Student: The target is an IclR family transcriptional regulator from Streptomyces: MELSACVRHVCVGDLQPGFAAVFGKALLAALPEDEVRGILRRAGTPAVTSHTIDDPEELVRHLREIARRGYAIDDEENELATRCIGATVYDYRNTPIGGISISSMAFELDEQRVRVLAPLVVGAAREISQALGHR

The starting antibody Fv, numbered sequentially along each chain, is: VH: EVQLVESGGGLVQPGGSLRLSCAASGFTFNNYYMHWVRQAPGKGLEWLGEIFTRRGSTDYADSVKGRFTISADTSKNTAYLQMNSLRAEDTAVYYCARSDGFVGYNGMEYWGQGTLVTVSS VL: DIQMTQSPSSLSASVGDRVTITCRASQDSIDYLAWYQQKPGKAPKLLIYSAYNLQSGVPSRFSGSGSGTDFTLTISSLQPEDFATYYCQQNYDLILTFGQGTKVEIK

A model of the two together, with the target as the first chain:
């Protein structure tokens, strides 16, 4: 399995069509829901969602699932779709400032592999956040 | 030290209302899930719902959805459970509990002592 | 909703015995499972989170295992203070659910 990893700074200003959806979902899941609704009114759901979630309130409910689990999943559209697992990184102010992700081809990063890797991505994000002074 | 203290329990007639409070200390309130869990006499634990004030989100078990409302006042570091249209089967000890904002890998690590609600004619 | 089914509902064991309690989730919950201990008249106490992580201050005779739909709590050498009711709880879903409980009685 060929696996790519990414750690980057992410902010609300990065949300636009073509931005990596896993980081967008992970960031939005860390924000107040009213702020998320405001962002979606301005930028639209295509900036942050897969093809199957174009209702803003459905997306908000999906973000609650992401926040509960601590990670987001995204399948980028193409003939050989990639799959990403991403989690939000926080600083000492408990502010979402970035994210960590791993990605691979969806047929290689299947449900069994997500079960194994998602906890590791969440753990890494937590360790980085703690190093930045997050509680 | 983290501490949770429930209050507001008591005797209420069927169809009545009651508001429970969960006073919290020792942590930044809005970075955690605050849960309500009840236990009927001689029965198991039943999760009722939660609030995460940082996101402004609430979720409820089907058994209480529409009758119970969870809210919080971050300035008072207190969560509330508003219970309406109470029934005899709502008789239970009511607990509040805290879990980490990364709930998926953490359980309810702190619990209050519980407050008894009795719904009886 | 994900339903959690515990086995057995109750058991009796002697001090020093190895005790095993199982919990089955109706849907794959990965490792989003916690175990709680509750003594009569007291609030529940978290023992295990994320299926296998021991909460701070919990004796090492407690351990958790499993993932997906089948989970196990083990007490390697039962002590008199372990008389209690034990609950599993999934936190994979938005709606959290507890198992029905397992009462452990000391002979």
């Amino acid at each position: 399995m060929e696996l790519s990893a990414c750690v980057r700074h992410v902010c609300v200003g990065d949300l636009q069509p073509g931005f990596a959806a896993v980081f967008g979902k992970a960031l939005l899941a860390a924000l107040p829901e009213d702020e998320v609704r405001g962002i979606l009114r301005r930028a639209g759901t295509p900036a942050v969602t897969s093809h199957t979630i174009d209702d803003p309130e459905e997306l908000v409910r999906h973000l609650r699932e992401i926040a509960r689990r601590g990670y987001a999943i995204d399948d980028e559209e193409n003939e050989l779709a990639t799959r990403c697992i991403g989690a939000t990184v926080y600083d000492y102010r408990n502010t979402p400032i970035g994210g960590i992700s791993i990605s691979s081809m969806a047929f290689e990063l299947d449900e069994q592999r997500v079960r194994v890797l998602a906890p590791l991505v969440v753990g890494a994000a937590r360790e980085i956040s703690q190093a930045l002074g997050h509680r | 030290e983290v501490q949770l203290v429930e209050s507001g329990g008591g005797l209420v007639q069927p169809g009545g209302s009651l508001r429970l409070s969960c006073a919290a200390s020792g942590f930044t309130f809005n970075n955690y899930y605050m849960h309500w869990v009840r236990q009927a006499p001689g029965k198991g634990l039943e999760w009722l719902g939660e609030i995460f004030t940082r996101r402004g989100s609430t979720d409820y078990a089907d058994s209480v959805k529409g009758r119970f409302t969870i809210s919080a006042d971050t300035s008072k570091n207190t969560a509330y459970l508003q219970m309406n249209s109470l029934r005899a089967e709502d008789t239970a000890v009511y607990y509040c509990a805290r879990s980490d904002g990364f709930v998926g890998y953490n359980g309810m690590e702190y619990w209050g002592q519980g407050t008894l609600v009795t719904v009886s004619s | 909703d994900i339903q959690m089914t515990q086995s057995p509902s109750s058991l009796s064991a002697s001090v020093g015995d190895r005790v095993t309690i199982t919990c089955r989730a109706s849907q794959d919950s990965i490792d989003y499972l916690a175990w709680y201990q509750q003594k009569p008249g007291k609030a529940p106490k978290l023992l295990i989170y994320s299926a296998y992580n021991l909460q701070s201050g919990v004796p090492s005779r407690f351990s958790g295992s499993g993932s997906g739909t089948d989970f196990t709590l083990t007490i390697s050498s039962l002590q008199p203070e372990d008389f209690a009711t034990y609950y599993c709880q999934q936190n994979y879903d938005l709606i959290l659910t507890f198992g029905q409980g397992t009462k452990v009685e000391i002979k």

Tutor: Every structure and binding outcome here is predicted, and none is measured.

Student: Heavy Val103, in CDR-H3, has no steady target contact. Should mutating valine 103 to methionine keep, gain or lose binding?

Tutor: It is predicted to keep it. Methionine reaches the target's Tyr90, Ala125 and Arg126, with a backbone hydrogen bond to Arg126, yet these contacts bring no clear benefit. The starting design remains the current lead.

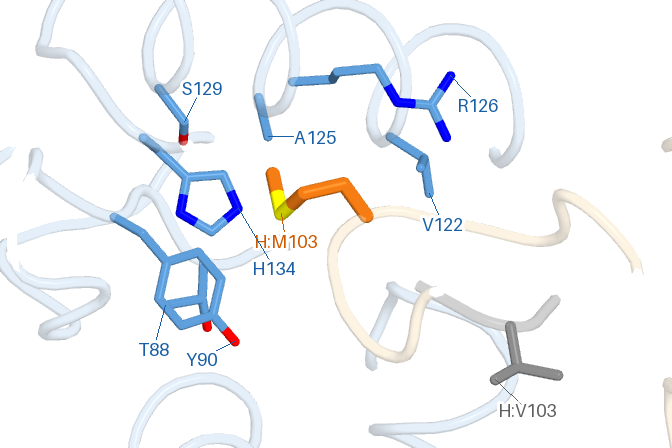
Heavy valine 103 to methionine near target Tyr90, Ala125 and Arg126, with the old side chain gray, the new orange and the target blue. Throughout, dashed lines are the polar contacts of just the one model drawn; the description keeps to bonds found in a majority of the models.

Student: How would you rate heavy tyrosine 105 to methionine with light leucine 94 to tyrosine? Tyr105 has no steady contact, while Leu94 rests against target Arg61, Arg64 and Glu65.

Tutor: Strongly negative for predicted affinity. Met105 meets target Arg68 and Arg69, and Tyr94 hydrogen-bonds to Arg61's backbone, but light Tyr32 loses target Arg69. Either replacement may crowd its neighbors.

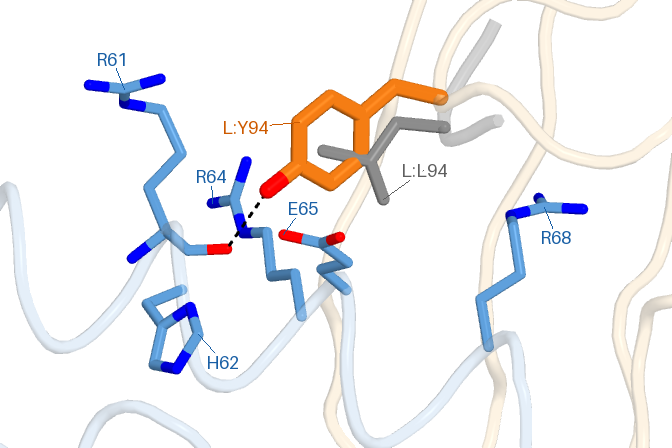
Light leucine 94 to tyrosine beside target Arg61, Arg64 and Glu65.

Student: Does heavy phenylalanine 102 to aspartate, with valine 103 to isoleucine, lose affinity? Of the two old residues, only Phe102 has a steady contact, with target Tyr90.

Tutor: No, predicted affinity is preserved, and the lead stands. Asp102 contacts target Tyr90 and His134, while Ile103 covers both, plus Ala125 and Arg126. Isoleucine may make up for the missing ring.

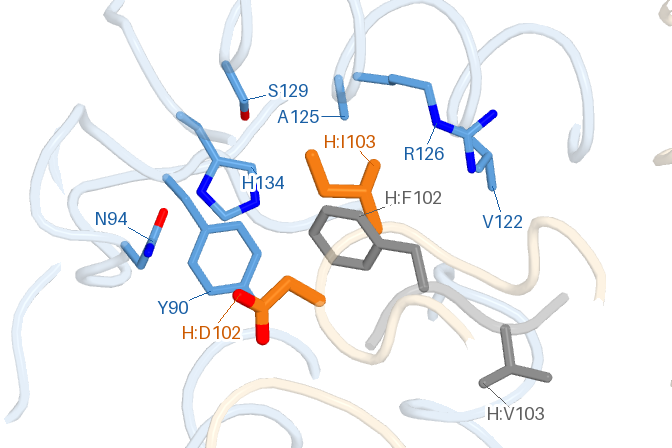
Heavy phenylalanine 102 to aspartate and valine 103 to isoleucine near target Tyr90, Arg126 and His134.

Student: What is expected from heavy valine 103 to methionine with tyrosine 105 to threonine? Neither old residue touches the target steadily.

Tutor: It likely gains binding, and becomes the current lead. Met103 leans on target Arg126, and light Ile30 reaches target Pro119. Methionine alone was neutral, which points to threonine or the combination, although Thr105 has no steady contact to explain it.

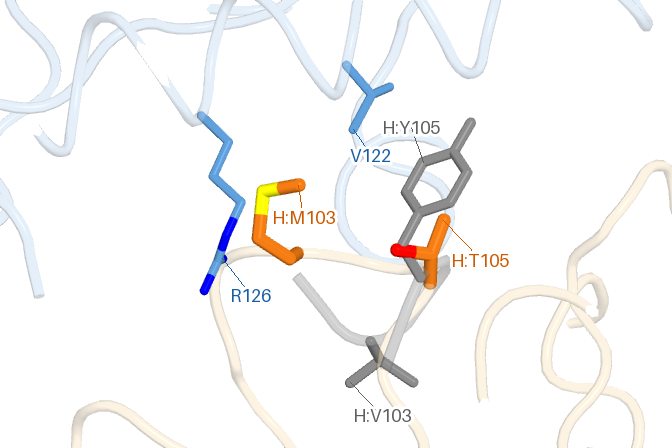
Heavy valine 103 to methionine and tyrosine 105 to threonine, with target Val122 and Arg126.

Student: Heavy Phe102 now lies against target Tyr90, Asn94 and His134. Is phenylalanine 102 to histidine positive, negative or null?

Tutor: Negative, most likely. Histidine hydrogen-bonds to His134 but leaves Tyr90 and Asn94. One polar bond probably cannot replace that packing, and unlike the aspartate variant, this one adds no isoleucine next door.

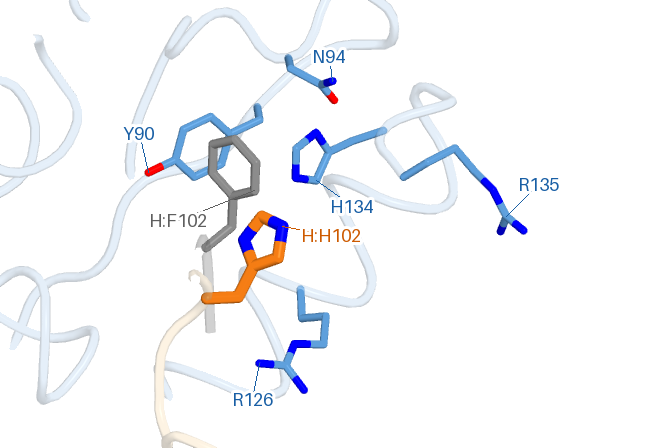
Heavy phenylalanine 102 to histidine near target Tyr90, Asn94 and His134.

Student: Heavy Asp59 forms a salt bridge with target Arg64, and light Asp93 a backbone hydrogen bond to target Arg68. Does aspartate 59 to arginine with aspartate 93 to asparagine cost affinity?

Tutor: Yes, the predicted loss is large, and no reliable binding arrangement emerges. Removing two acids and adding a positive charge probably clashes with this arginine-rich helix, though the two effects cannot be separated.

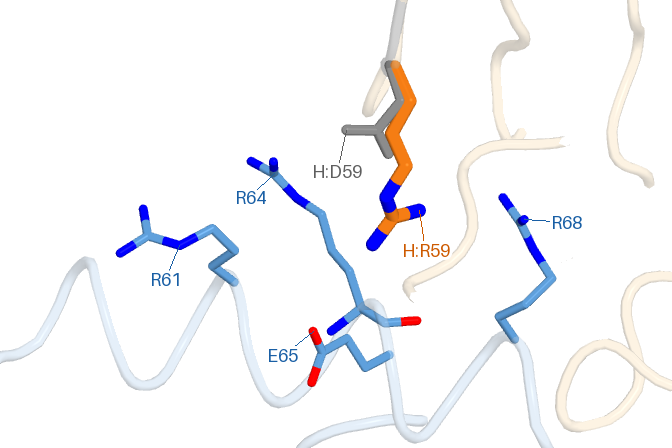
Heavy aspartate 59 to arginine, overlaid on the earlier pose, by target Arg61 and Arg64.

Student: Heavy Gly104 only grazes target Arg68, Arg69 and Gly70. What should glycine 104 to alanine do to binding?

Tutor: It likely gains binding, and is carried forward. Ala104 nestles against Arg68, and their backbones hydrogen-bond. The antibody shifts, bringing heavy Asn31 to target Arg135, heavy Arg54 to target Tyr90 and heavy Phe102 to target Val122, while contacts with target Asn94 disappear. The methyl group may steady the loop while fitting a tight space.

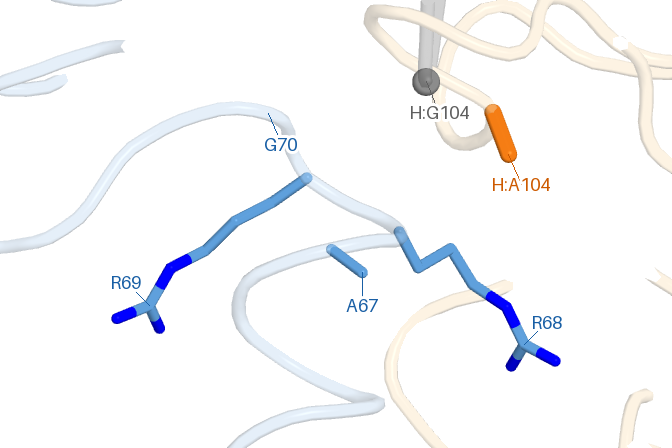
Heavy glycine 104 to alanine beside target Arg68, Arg69 and Gly70.

Student: How do you rate heavy threonine 53 to proline with phenylalanine 102 to tryptophan? Thr53 has no steady contact, and Phe102 touches target Tyr90, Val122, Arg126 and His134.

Tutor: Positive, most likely, making this the current lead. Tryptophan keeps those partners and adds Ala125 and Ser129, and heavy Thr105 gains a backbone hydrogen bond with target Arg68. The broader ring plausibly fills the site better, but Pro53, still without steady contact, could help by stiffening CDR-H2.

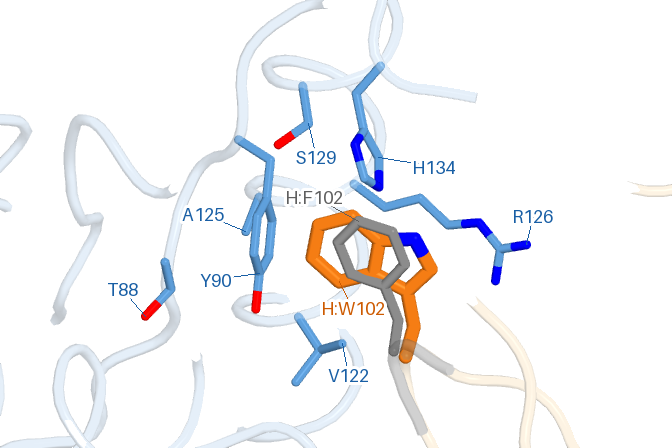
Heavy phenylalanine 102 to tryptophan among target Tyr90, Val122, Ala125, Arg126, Ser129 and His134.

Student: With heavy Trp102 spanning that patch, does tryptophan 102 to valine lose affinity?

Tutor: Yes, a great deal is predicted to be lost. Valine retains only target Tyr90 and His134. The antibody shifts, and heavy Asn31, Tyr33 and Arg54 lose hydrogen bonds. Valine is hydrophobic too, so in this lead size and shape seem to matter.

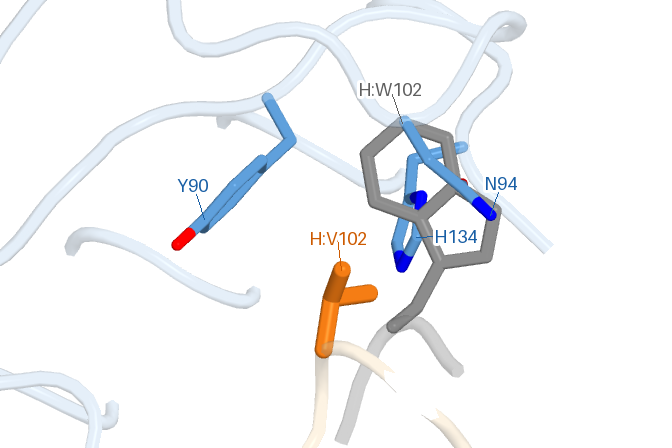
Heavy tryptophan 102 to valine near target Tyr90 and His134.

Student: Heavy Glu50 forms a salt bridge with target Arg68, and light Tyr52 just brushes target Arg115. Should glutamate 50 to lysine with tyrosine 52 to tryptophan keep, gain or lose binding?

Tutor: It likely loses heavily, with no dependable placement on the target. Lysine would turn attraction to Arg68 into repulsion, though tryptophan may contribute too.

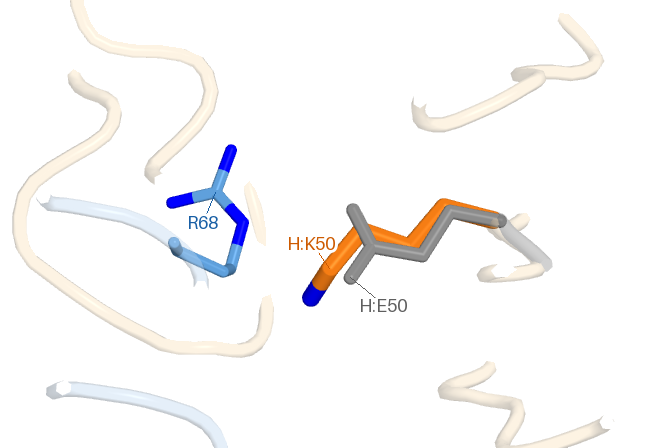
Heavy glutamate 50 to lysine, overlaid on the earlier pose, by target Arg68.

Student: Heavy Thr28 sits against target Arg135. How does threonine 28 to proline rate?

Tutor: Null, most likely, so the lead is unchanged. Proline keeps that contact, suggesting the hydroxyl is dispensable. The backbone bond between heavy Thr105 and target Arg68 disappears without evident cost.

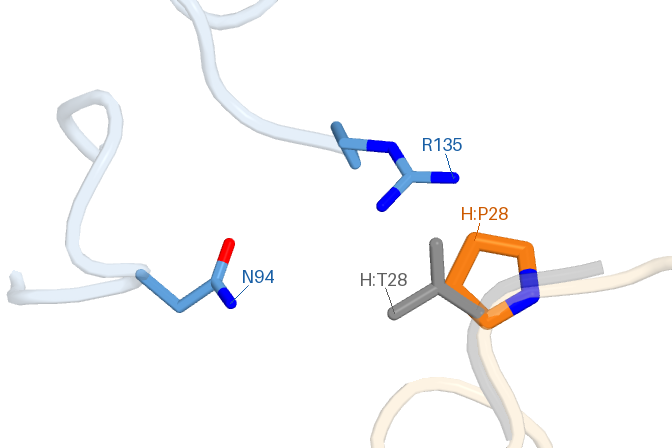
Heavy threonine 28 to proline near target Asn94 and Arg135.

Student: Does heavy threonine 28 to glutamate with alanine 104 to glutamine lose affinity? Thr28 touches target Arg135, and Ala104 packs and hydrogen-bonds with target Arg68.

Tutor: Yes, the predicted drop is steep. Glu28 has no steady contact, despite its complementary charge. Gln104 still touches Arg68 but loses the backbone bond, the antibody shifts, and heavy Tyr33 leaves Arg68. Glutamine may be too long here, though neither mutation is isolated.

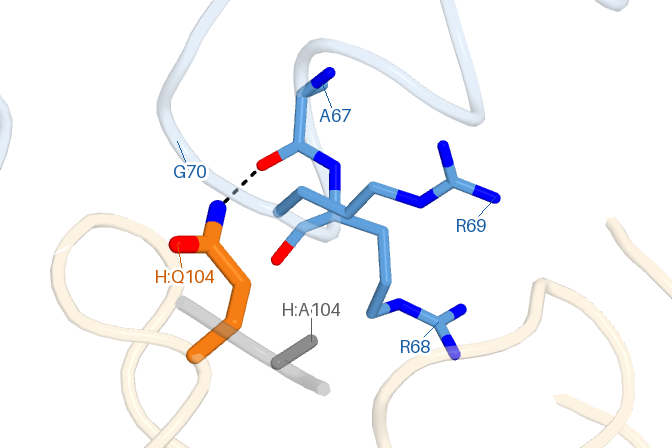
Heavy alanine 104 to glutamine beside target Ala67, Arg68 and Arg69.

Student: What is expected from heavy glycine 56 to asparagine with glycine 101 to aspartate? Gly56 has no steady contact, and Gly101 skims target Ala67.

Tutor: Likely a large loss of binding. Asn56 grazes target Glu33 and Asp101 hydrogen-bonds to target His134, but heavy Asn31 and Tyr33 lose their bonds to target Arg135 and Arg68. Either glycine may permit a loop shape that larger residues disturb.

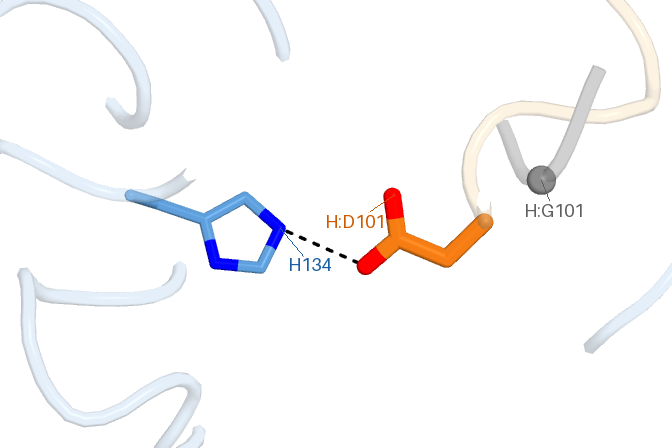
Heavy glycine 101 to aspartate with target His134.

Student: Heavy Arg55 hydrogen-bonds to the backbones of target Ala29, Leu31 and Glu33 and forms a salt bridge with Glu33, while lying near the like-charged target Arg64. Is arginine 55 to serine positive, negative or null?

Tutor: Negative, most likely. Serine only brushes Leu31, Pro32 and Glu33, and heavy Ser57 loses Glu33 too. Arginine's reach and bonding apparently outweigh any repulsion.

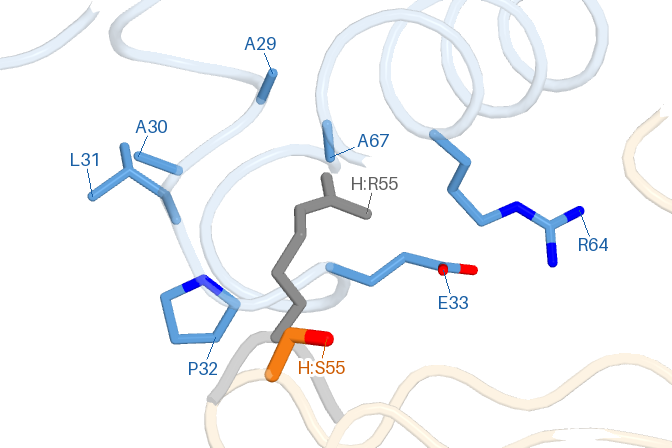
Heavy arginine 55 to serine near target Leu31, Pro32, Glu33 and Arg64.

Student: Heavy Asp59 and Asp100 form salt bridges with target Arg64 and Arg126, respectively. Does aspartate 59 to leucine with aspartate 100 to threonine lose affinity?

Tutor: Yes, severely in the prediction, which finds no trustworthy bound arrangement. Neither replacement can balance an arginine's charge, a likely cause, though their shares are unknown.

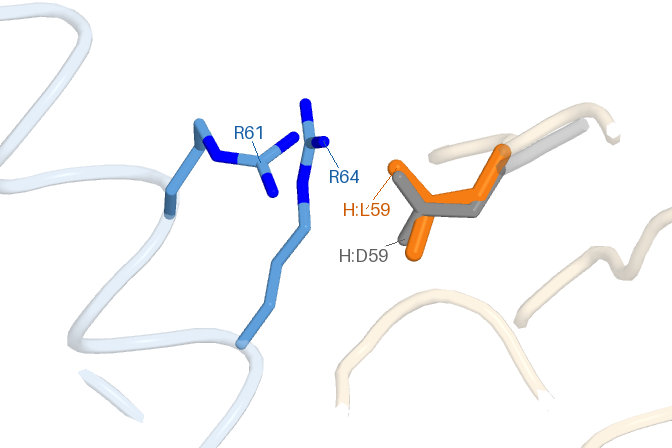
Heavy aspartate 59 to leucine, overlaid on the earlier pose, by target Arg61 and Arg64.

Student: Which design is best overall?

Tutor: The one carrying heavy Pro53, Trp102, Met103, Ala104 and Thr105, with the light chain unchanged. It is predicted to bind far better than the start: VH: EVQLVESGGGLVQPGGSLRLSCAASGFTFNNYYMHWVRQAPGKGLEWLGEIFPRRGSTDYADSVKGRFTISADTSKNTAYLQMNSLRAEDTAVYYCARSDGWMATNGMEYWGQGTLVTVSS VL: DIQMTQSPSSLSASVGDRVTITCRASQDSIDYLAWYQQKPGKAPKLLIYSAYNLQSGVPSRFSGSGSGTDFTLTISSLQPEDFATYYCQQNYDLILTFGQGTKVEIK

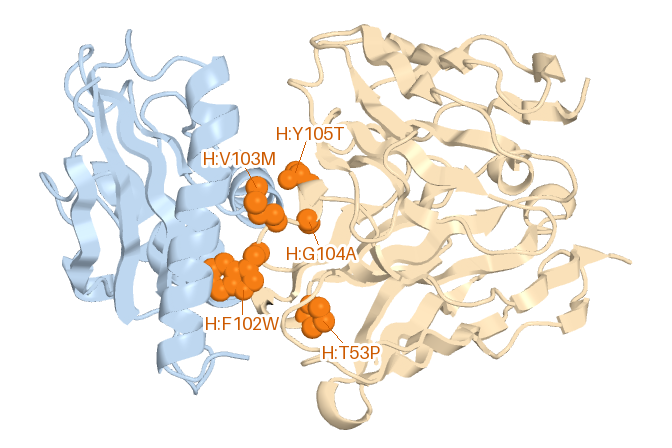
The final complex, with the target pale blue, the binder pale orange and the changed side chains as orange spheres.

Student: What does this target want from a binder?

Tutor: The predictions favor a broad aromatic ring at heavy 102, between target Tyr90, His134 and the helix bearing Val122 and Arg126. They favor a small alanine at heavy 104 against target Arg68, which heavy Tyr33, heavy Thr105 and light Asn91 also hydrogen-bond.

Acids at heavy 50, 59 and 100 meet target Arg68, Arg64 and Arg126, while arginine at heavy 55 suits target Glu33 and the nearby backbone. Light Leu94 supplies packing along the Arg61 to Arg68 helix.

They disfavor valine or histidine at heavy 102 and serine at heavy 55. On the weaker evidence of paired mutations, avoid removing or reversing those acids, replacing heavy Gly56 and Gly101, or adding bulk at heavy 104 and light 94. New contacts alone do not ensure better predicted binding, especially when existing ones are displaced.